What a nanobody needs to hold an IclR-type helix-turn-helix domain

The target is the HTH iclR-type domain of a protein from Nonomuraea; such domains typically bind DNA in bacterial transcription regulators. The binder is a nanobody, and each chain is numbered sequentially from its first residue. Nobody has measured binding here: the structures and the effects of every edit are all output from a structure prediction model.

Target sequence: MTDHHEVHDVQALSDVDIHVYEALASLAVEGRGAGLGELVHSTGLTEDEVRRSLATLTDQGHVLPKGDGFTLGPHTFEVEY
Starting design: QVQLVETGGGLVQAGGSLRLSCAASGNIRSILIMGWFRQAPGKQRELVAAIHRVGPTEYADSVKGRFTISRDNTKGSVYLQMNSLKPEDTAVYYCAAELFSRGSSAFKYWGRGTQVTVSS

Folding the sequences together gives this model.
């Protein structure tokens, strides 16, 4: 990657990443975060898989730290022109 | 990447109903949000309804209670049930998709649109 604002190269999310994202959405309700242990239990994935996936999702802005756990990152319903 | 095709538009009398469908193809598992926008002649394109992969929806105030968006993530399809239609709902309706992307995301992929005409 040579320049972040000019490069149209988006890191792909794996099926594991999408699974973790959806599990987080299910667990992190009413403004509370979901912990690593809850995510491991809910997904049935290994702790290493969940940690790696959370790192990827956080790096891309889809997940944010919340308390001792994690929550979904912000989104908007805006048009890209 | 992702292609979107709308169907279900047409001519309907005021008070009537239409159901719009949008089929997605390509990398549909990467779709985060799907939505419907509309554009009447001489006006800006506006959001009608959107639905997030994990359930939350948004509606324009002008359509709340009359329109219902729904989604089938496994098929990559989104639907708009439009009831109690009014002449001011006349517009080209566009299906749009927002994929997972780094940072802030926006609707990047658009269908060609389908005409909805509501006669008085």

How does the starting design sit? All three of its CDR loops touch the target. In CDR1, binder Arg29 forms a salt bridge with target Asp15, while Leu32 packs on target Tyr21. In CDR2, His52 hydrogen-bonds to Tyr21, Arg53 pairs with target Glu22, and Ala50 and Glu58 lie against target Phe77. In CDR3, Phe100 packs among target Leu13, Tyr21 and His62, Arg102 pairs with target Asp59, and Phe107 runs beside the strand residues Phe77 to Glu80. Each mutant below is compared with the current lead, which at first is this design.

1. Judge the P56Y, E98Q and F107Y mutant: does binding to the target drop? No, it is predicted to climb, and all three edits are carried forward. In CDR2, Pro56 has no steady contact, whereas Tyr56 packs on target Leu72 and His75. In CDR3, residue 98 only grazes target Thr76 before and after, and Tyr107 loses Phe107's packing on Phe77 and its backbone bonds to Glu78 and Glu80. The new aromatic contact at 56 may help, but the edits came together and their shares are unknown.

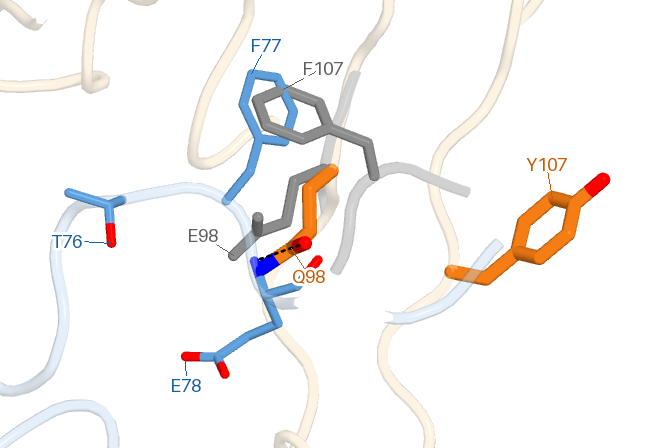
E98Q and F107Y in the binder, old side chains gray and new ones orange, with target residues Thr76, Phe77 and Glu78 in blue. The close-ups each come from a single predicted structure, whose polar contacts are dashed; the description keeps to bonds found in a majority of the models.

2. Is the binding of the binder to the target lower or higher after E58D? Higher, by prediction, so Asp58 joins the current lead. In that lead, Glu58 in CDR2 makes no steady contact; the shorter Asp58 packs on target Phe77. It also sits near target Glu78, a like charge that should be unfavorable, so the contacts only partly explain the gain.

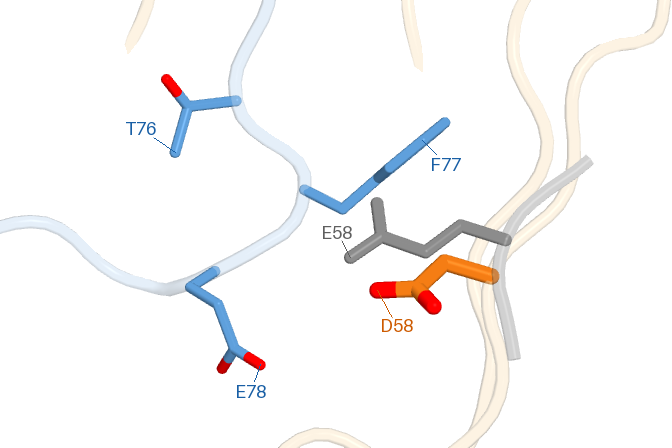
E58D in CDR2 of the binder, with target residues Thr76, Phe77 and Glu78.

3. Comparing with the current lead, has the S30M, L32T and S105G mutant improved binding to the target? Yes, the model expects improved binding, and all three edits are kept. In CDR1, Ser30 touches nothing steadily, but Met30 packs on target Val10 and Leu13. Thr32 gives up Leu32's packing on Tyr21, though binder Arg53 now packs there. In CDR3, Gly105 makes only a glancing contact with target Glu80. Met30's greasy side chain suits its greasy neighbors and is a plausible contributor, but nothing here separates the three.

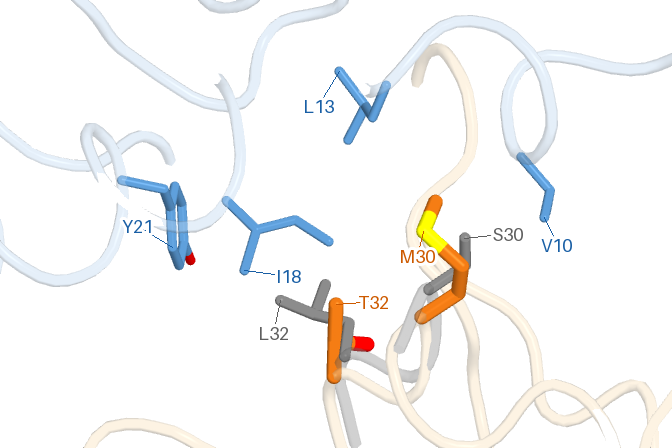
S30M and L32T in CDR1 of the binder, with target residues Val10, Leu13, Ile18 and Tyr21.

4. Does the H52M, R53Y and F100I mutant bind the target more tightly than the current lead does? No, far less tightly, according to the prediction, and the lead stands. The model finds no dependable placement for it, so its new contacts cannot be read. At stake are His52's hydrogen bond to Tyr21, Arg53's salt bridge with Glu22, and Phe100's packing on Leu13, Tyr21 and His62. Uncharged Tyr53 cannot replace that salt bridge, which may be part of the trouble.

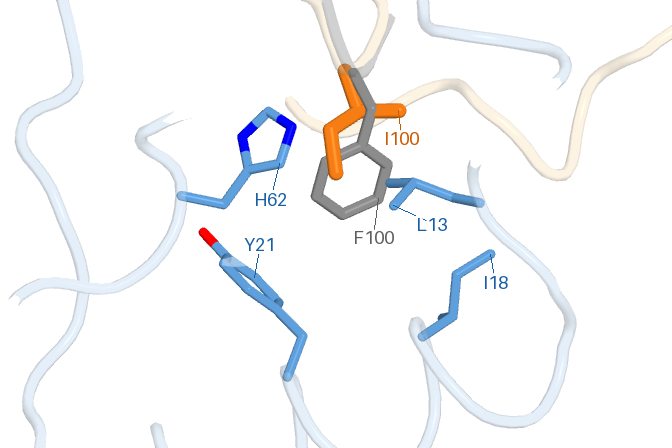
F100I in CDR3, the mutant laid onto the earlier design's pose, with target residues Leu13, Ile18, Tyr21 and His62.

5. After H52K, G105R and Y109N, how well does this binder bind? Probably much less well than before, on the model's account; the lead is unchanged. Again the predicted placement is unreliable. His52 in CDR2 had packed on target Tyr21, His75 and Phe77, and lysine lacks the aromatic ring to do the same. Gly105 had only brushed Glu80, and Tyr109 had no steady contact. The blame cannot be divided from this mutant alone.

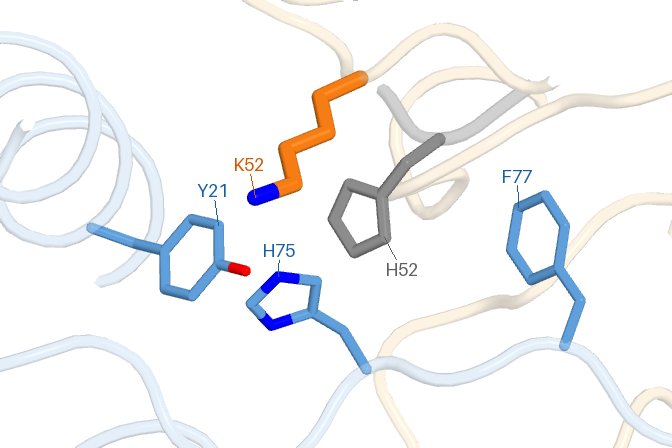
H52K in CDR2 of the binder, with target residues Tyr21, His75 and Phe77.

6. Judge the M30W mutant: does binding to the target drop? Yes, a plain drop is predicted, and Met30 stays. Trp30 in CDR1 still packs on target Leu13 and its side chain adds a hydrogen bond to that residue's backbone, but the packing on Val10 is gone. The larger, stiffer ring may fit this greasy spot less well than methionine; an extra hydrogen bond does not guarantee a gain.

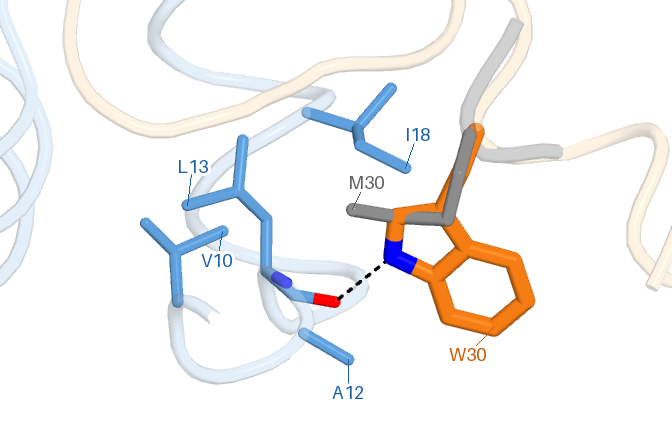
M30W in CDR1 of the binder, with target residues Val10, Ala12, Leu13 and Ile18.

7. Is the binding of the binder to the target lower or higher after A50Y, H52S and T57Y? Far lower, the model predicts, so none of these CDR2 edits is adopted. No trustworthy pose emerges. Ala50 had packed on Phe77, Thr57 had grazed it, and His52 had bridged Tyr21, His75 and Phe77. Serine is too small to cover what histidine covered, while two tyrosines add bulk; either change could be harmful.

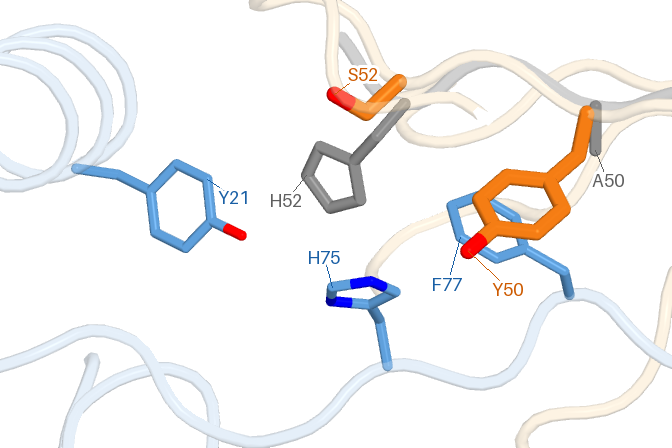
A50Y and H52S in CDR2, the mutant laid onto the earlier design's pose, with target residues Tyr21, His75 and Phe77.

8. Comparing with the current lead, has the Y56W, F100G and Y109L mutant improved binding to the target? No, binding is predicted to decline sharply, and the lead remains. The model cannot settle the complex. Tyr56 had packed on target His75 and Phe77, and Phe100 on Leu13, Tyr21 and His62; Tyr109 had no steady partner. Glycine has no side chain to fill Phe100's place, a likely weakness, though Y56W and Y109L changed at the same time.

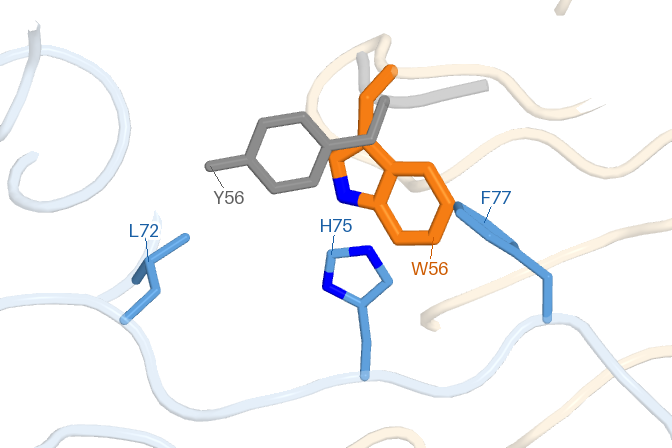
Y56W in CDR2, the mutant laid onto the earlier design's pose, with target residues Leu72, His75 and Phe77.

9. Does the G105R mutant bind the target more tightly than the current lead does? No, much less tightly in the prediction, and Gly105 is retained. This edit stands alone. Arg105 in CDR3 gains side-chain hydrogen bonds to the backbone of target Gly61 and Pro74, yet neighboring Gly103 loses its backbone pairing with target Gln60. The long side chain probably disturbs the loop at a greater cost than its new bonds repay.

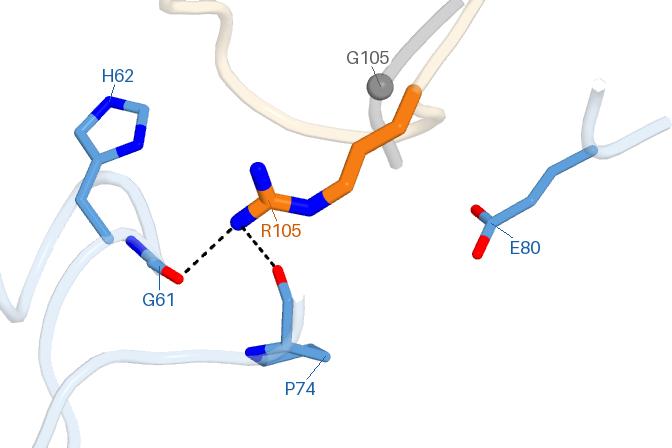
G105R in CDR3 of the binder, with target residues Gly61, His62, Pro74 and Glu80.

10. After M30S, A106G and Y107F, how well does this binder bind? Probably far less well than before, says the model, so the lead holds. No reliable placement is found. In the lead, Met30 packs on Val10 and Leu13, and Tyr107 packs on Phe77 and Val79 while its side chain hydrogen-bonds to Phe77's backbone. Ala106 has no steady contact. Phe107 lacks the hydroxyl needed for that bond, and Ser30 is a poor greasy partner, but the edits cannot be separated.

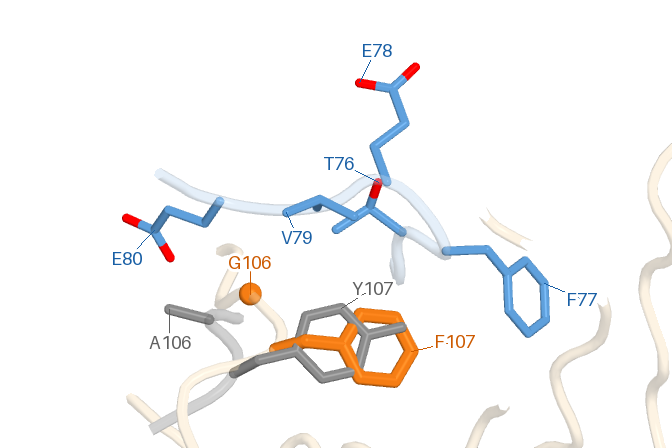
A106G and Y107F in CDR3 of the binder, with target residues Thr76, Phe77, Glu78, Val79 and Glu80.

11. Judge the F100T mutant: does binding to the target drop? Yes, the predicted drop is large, and Phe100 stays. With this single edit in CDR3, the model loses its grip on where the binder sits. Phe100 had packed on target Leu13, Tyr21 and His62. Threonine is smaller and has no aromatic ring, so it probably leaves that pocket underfilled.

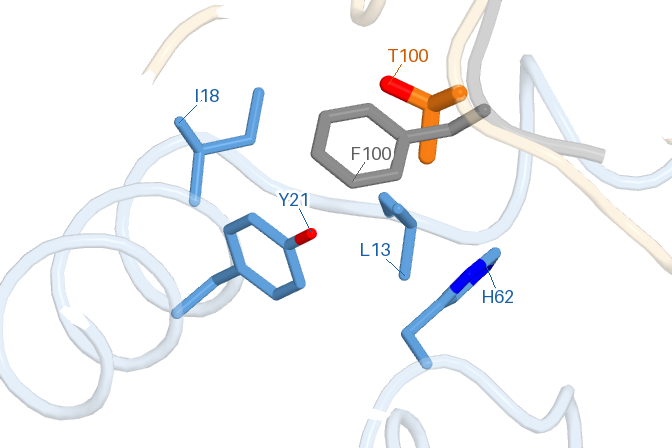
F100T in CDR3, the mutant laid onto the earlier design's pose, with target residues Leu13, Ile18, Tyr21 and His62.

12. Is the binding of the binder to the target lower or higher after R53Y, V54Y and R102N? Much lower, by prediction, and the lead is kept. No dependable pose results. Arg53 had paired with target Glu22 and Arg102 with target Asp59, while Val54 had packed on Tyr21 and Ala25. Neither tyrosine nor asparagine carries a positive charge, so both salt bridges become impossible, a reasonable but unproven cause.

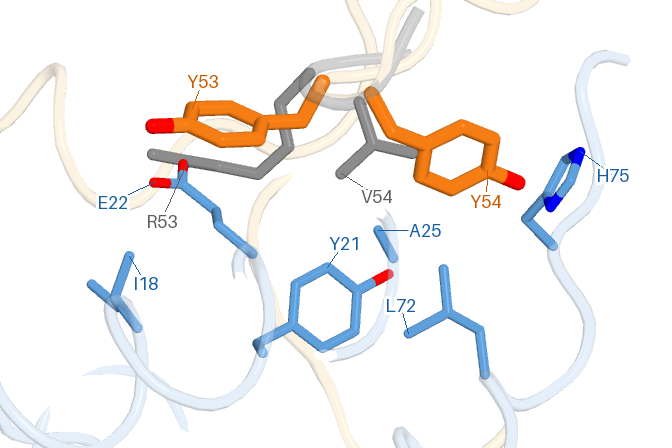
R53Y and V54Y in CDR2, the mutant laid onto the earlier design's pose, with target residues Ile18, Tyr21, Glu22, Ala25, Leu72 and His75.

13. Comparing with the current lead, has the A50Y mutant improved binding to the target? No, the model expects a severe decline, and Ala50 remains. Tyr50 in CDR2 packs on target Thr76 as well as Phe77, but the whole pose shifts. Binder Phe37 moves from Val79 to Phe77, Leu47 leaves Glu78, and His52 leaves Phe77. The simplest inference is that tyrosine is too bulky here. It may also have hurt the earlier mutant that carried it.

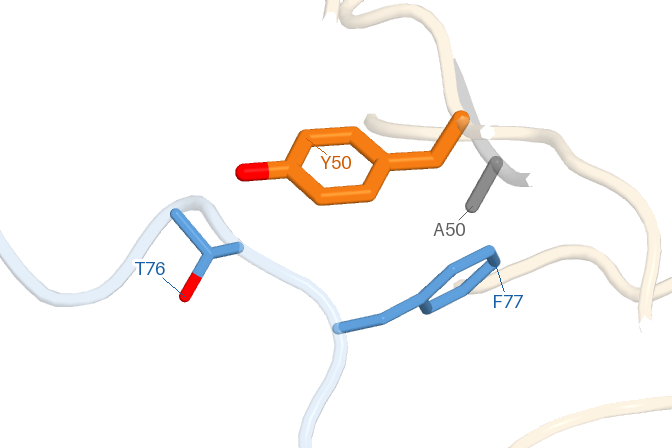
A50Y in CDR2 of the binder, with target residues Thr76 and Phe77.

14. Does the S101G, Y107H and Y109K mutant bind the target more tightly than the current lead does? No, far less tightly, the model predicts, and no edit is adopted. In CDR3, Gly101 gains a backbone hydrogen bond to target His62, where Ser101 had only grazed its surroundings. But His107 packs on Val10 instead of keeping Tyr107's contacts with Phe77 and Val79, and Lys109, like Tyr109, has no steady contact. The pose shifts too. Losing Tyr107's contacts may matter, though the edits are not separated.

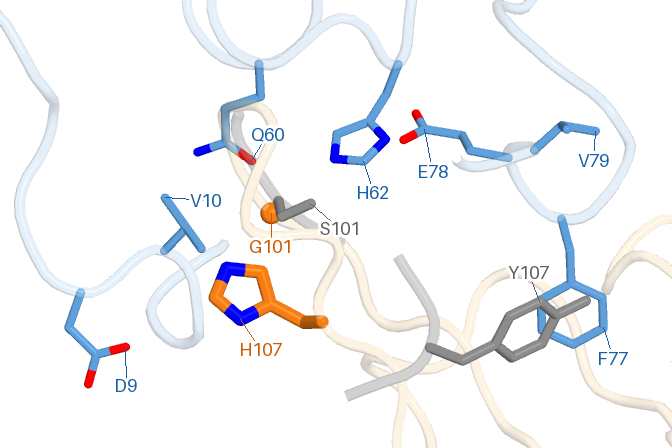
S101G and Y107H in CDR3 of the binder, with target residues Asp9, Val10, Gln60, His62, Phe77, Glu78 and Val79.

15. After R29N, F100L and S101D, how well does this binder bind? Probably much less well than before, in the model's view; the lead is untouched. Its placement is again uncertain. Arg29 in CDR1 had a salt bridge with target Asp15, which neutral asparagine cannot form. Leu100 is greasy but lacks the ring that packed on Leu13, Tyr21 and His62, and Asp101 brings a negative charge close to target Asp9. Any of these could contribute.

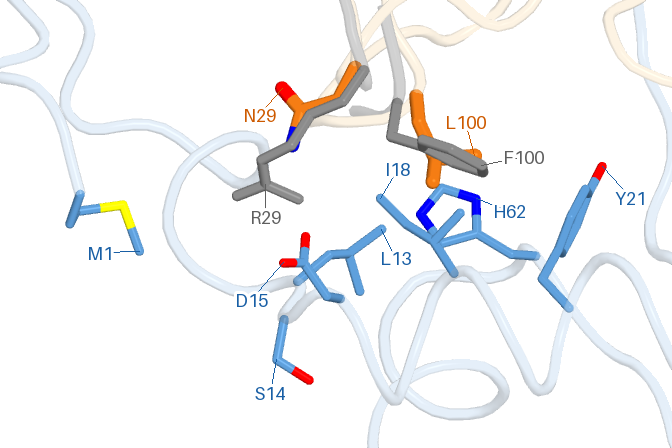
R29N and F100L, the mutant laid onto the earlier design's pose, with target residues Met1, Leu13, Ser14, Asp15, Ile18, Tyr21 and His62.

16. Judge the Y56P, Q98D and Y107F mutant: does binding to the target drop? Yes, steeply, by prediction, and the lead survives. The model offers no firm pose. Tyr56 had packed on His75 and Phe77, the Gln98 side chain had hydrogen-bonded to Thr76's backbone, and Tyr107 had held Phe77 and Val79. Proline removes an aromatic ring and Phe107 a hydroxyl, both plausible losses that this mutant cannot rank.

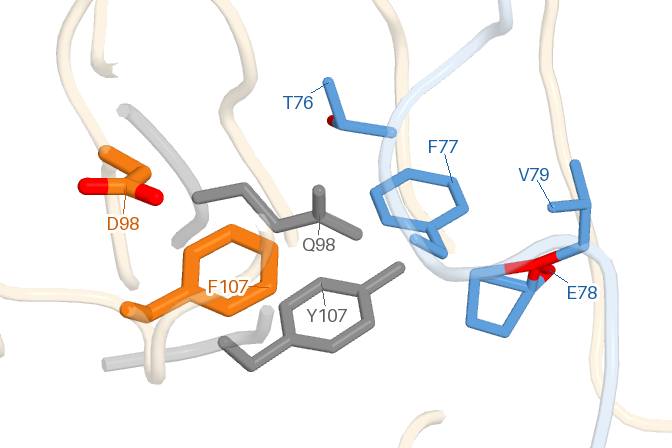
Q98D and Y107F in CDR3 of the binder, with target residues Thr76, Phe77, Glu78 and Val79.

17. Is the binding of the binder to the target lower or higher after N27M, R29L and I51Y? Far lower, the model suggests, so the lead does not change. The predicted complex is not reliable. Asn27 had no steady contact and Ile51 only skimmed Phe77, but Arg29 had its salt bridge with Asp15. Leucine has no charge to offer that aspartate, a likely though not isolated fault.

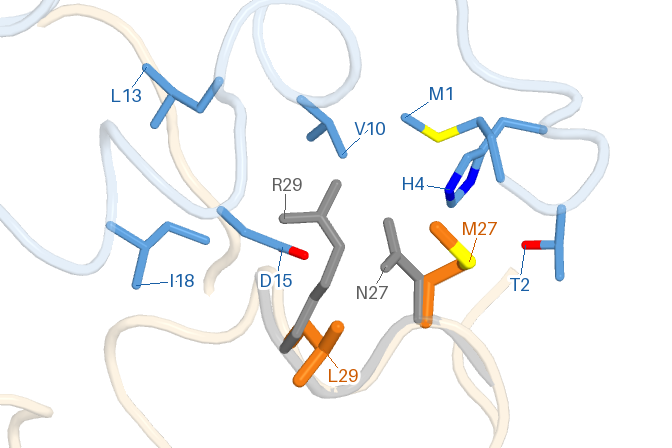
N27M and R29L in CDR1, the mutant laid onto the earlier design's pose, with target residues Met1, Thr2, His4, Val10, Leu13, Asp15 and Ile18.

18. Comparing with the current lead, has the N27S, I51T and Y56F mutant improved binding to the target? No, predicted binding is on a par, and the lead keeps its place. Ser27 and Thr51 make only fleeting contacts, with target Gln11 and Phe77. Phe56 still packs on His75 and Phe77 and adds Leu72, while binder Phe100 also reaches Ile18. Keeping an aromatic ring at 56 probably preserves most of what Tyr56 does there.

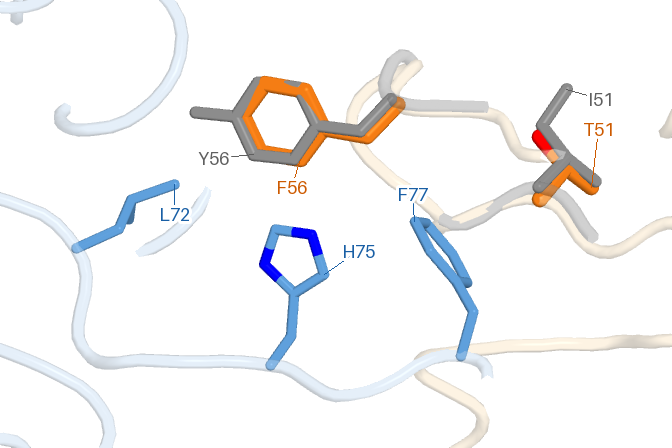
I51T and Y56F in CDR2 of the binder, with target residues Leu72, His75 and Phe77.

Which design is best overall? It is the lead that has stood since the third mutant, carrying S30M, L32T, P56Y, E58D, E98Q, S105G and F107Y. It is predicted to bind far better than the starting design.

Final design: QVQLVETGGGLVQAGGSLRLSCAASGNIRMITIMGWFRQAPGKQRELVAAIHRVGYTDYADSVKGRFTISRDNTKGSVYLQMNSLKPEDTAVYYCAAQLFSRGSGAYKYWGRGTQVTVSS

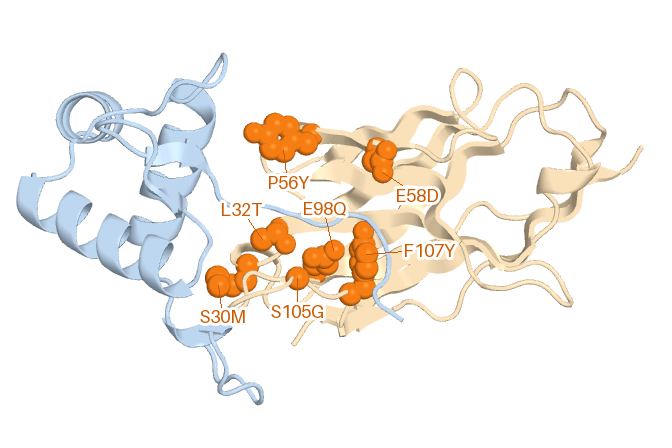
The whole final complex, target pale blue and binder pale orange, with the side chains that differ from the start as orange spheres.

What does this target want from a binder? The predictions favor a large aromatic at 100, set among target Leu13, Tyr21 and His62: threonine alone is costly there, and isoleucine, glycine and leucine all appear in failed combinations. They favor small residues at 50 and 105, where tyrosine and arginine, each tested alone, do great harm. At 30, methionine beats tryptophan beside Val10 and Leu13, and at 58 aspartate beats glutamate.

Other lessons are less certain because edits came together. Arginines at 29, 53 and 102 match target Asp15, Glu22 and Asp59, and every mutant that removes one of these charges fares badly. His52 also looks worth keeping, as does Tyr107 in the final design. At 56 an aromatic ring seems useful, with tyrosine and phenylalanine both acceptable, though tryptophan appears in a failed combination. What should be avoided? Chiefly bulk where the fit is close, lost charge opposite the target's acids, and new hydrogen bonds bought by disturbing the pose.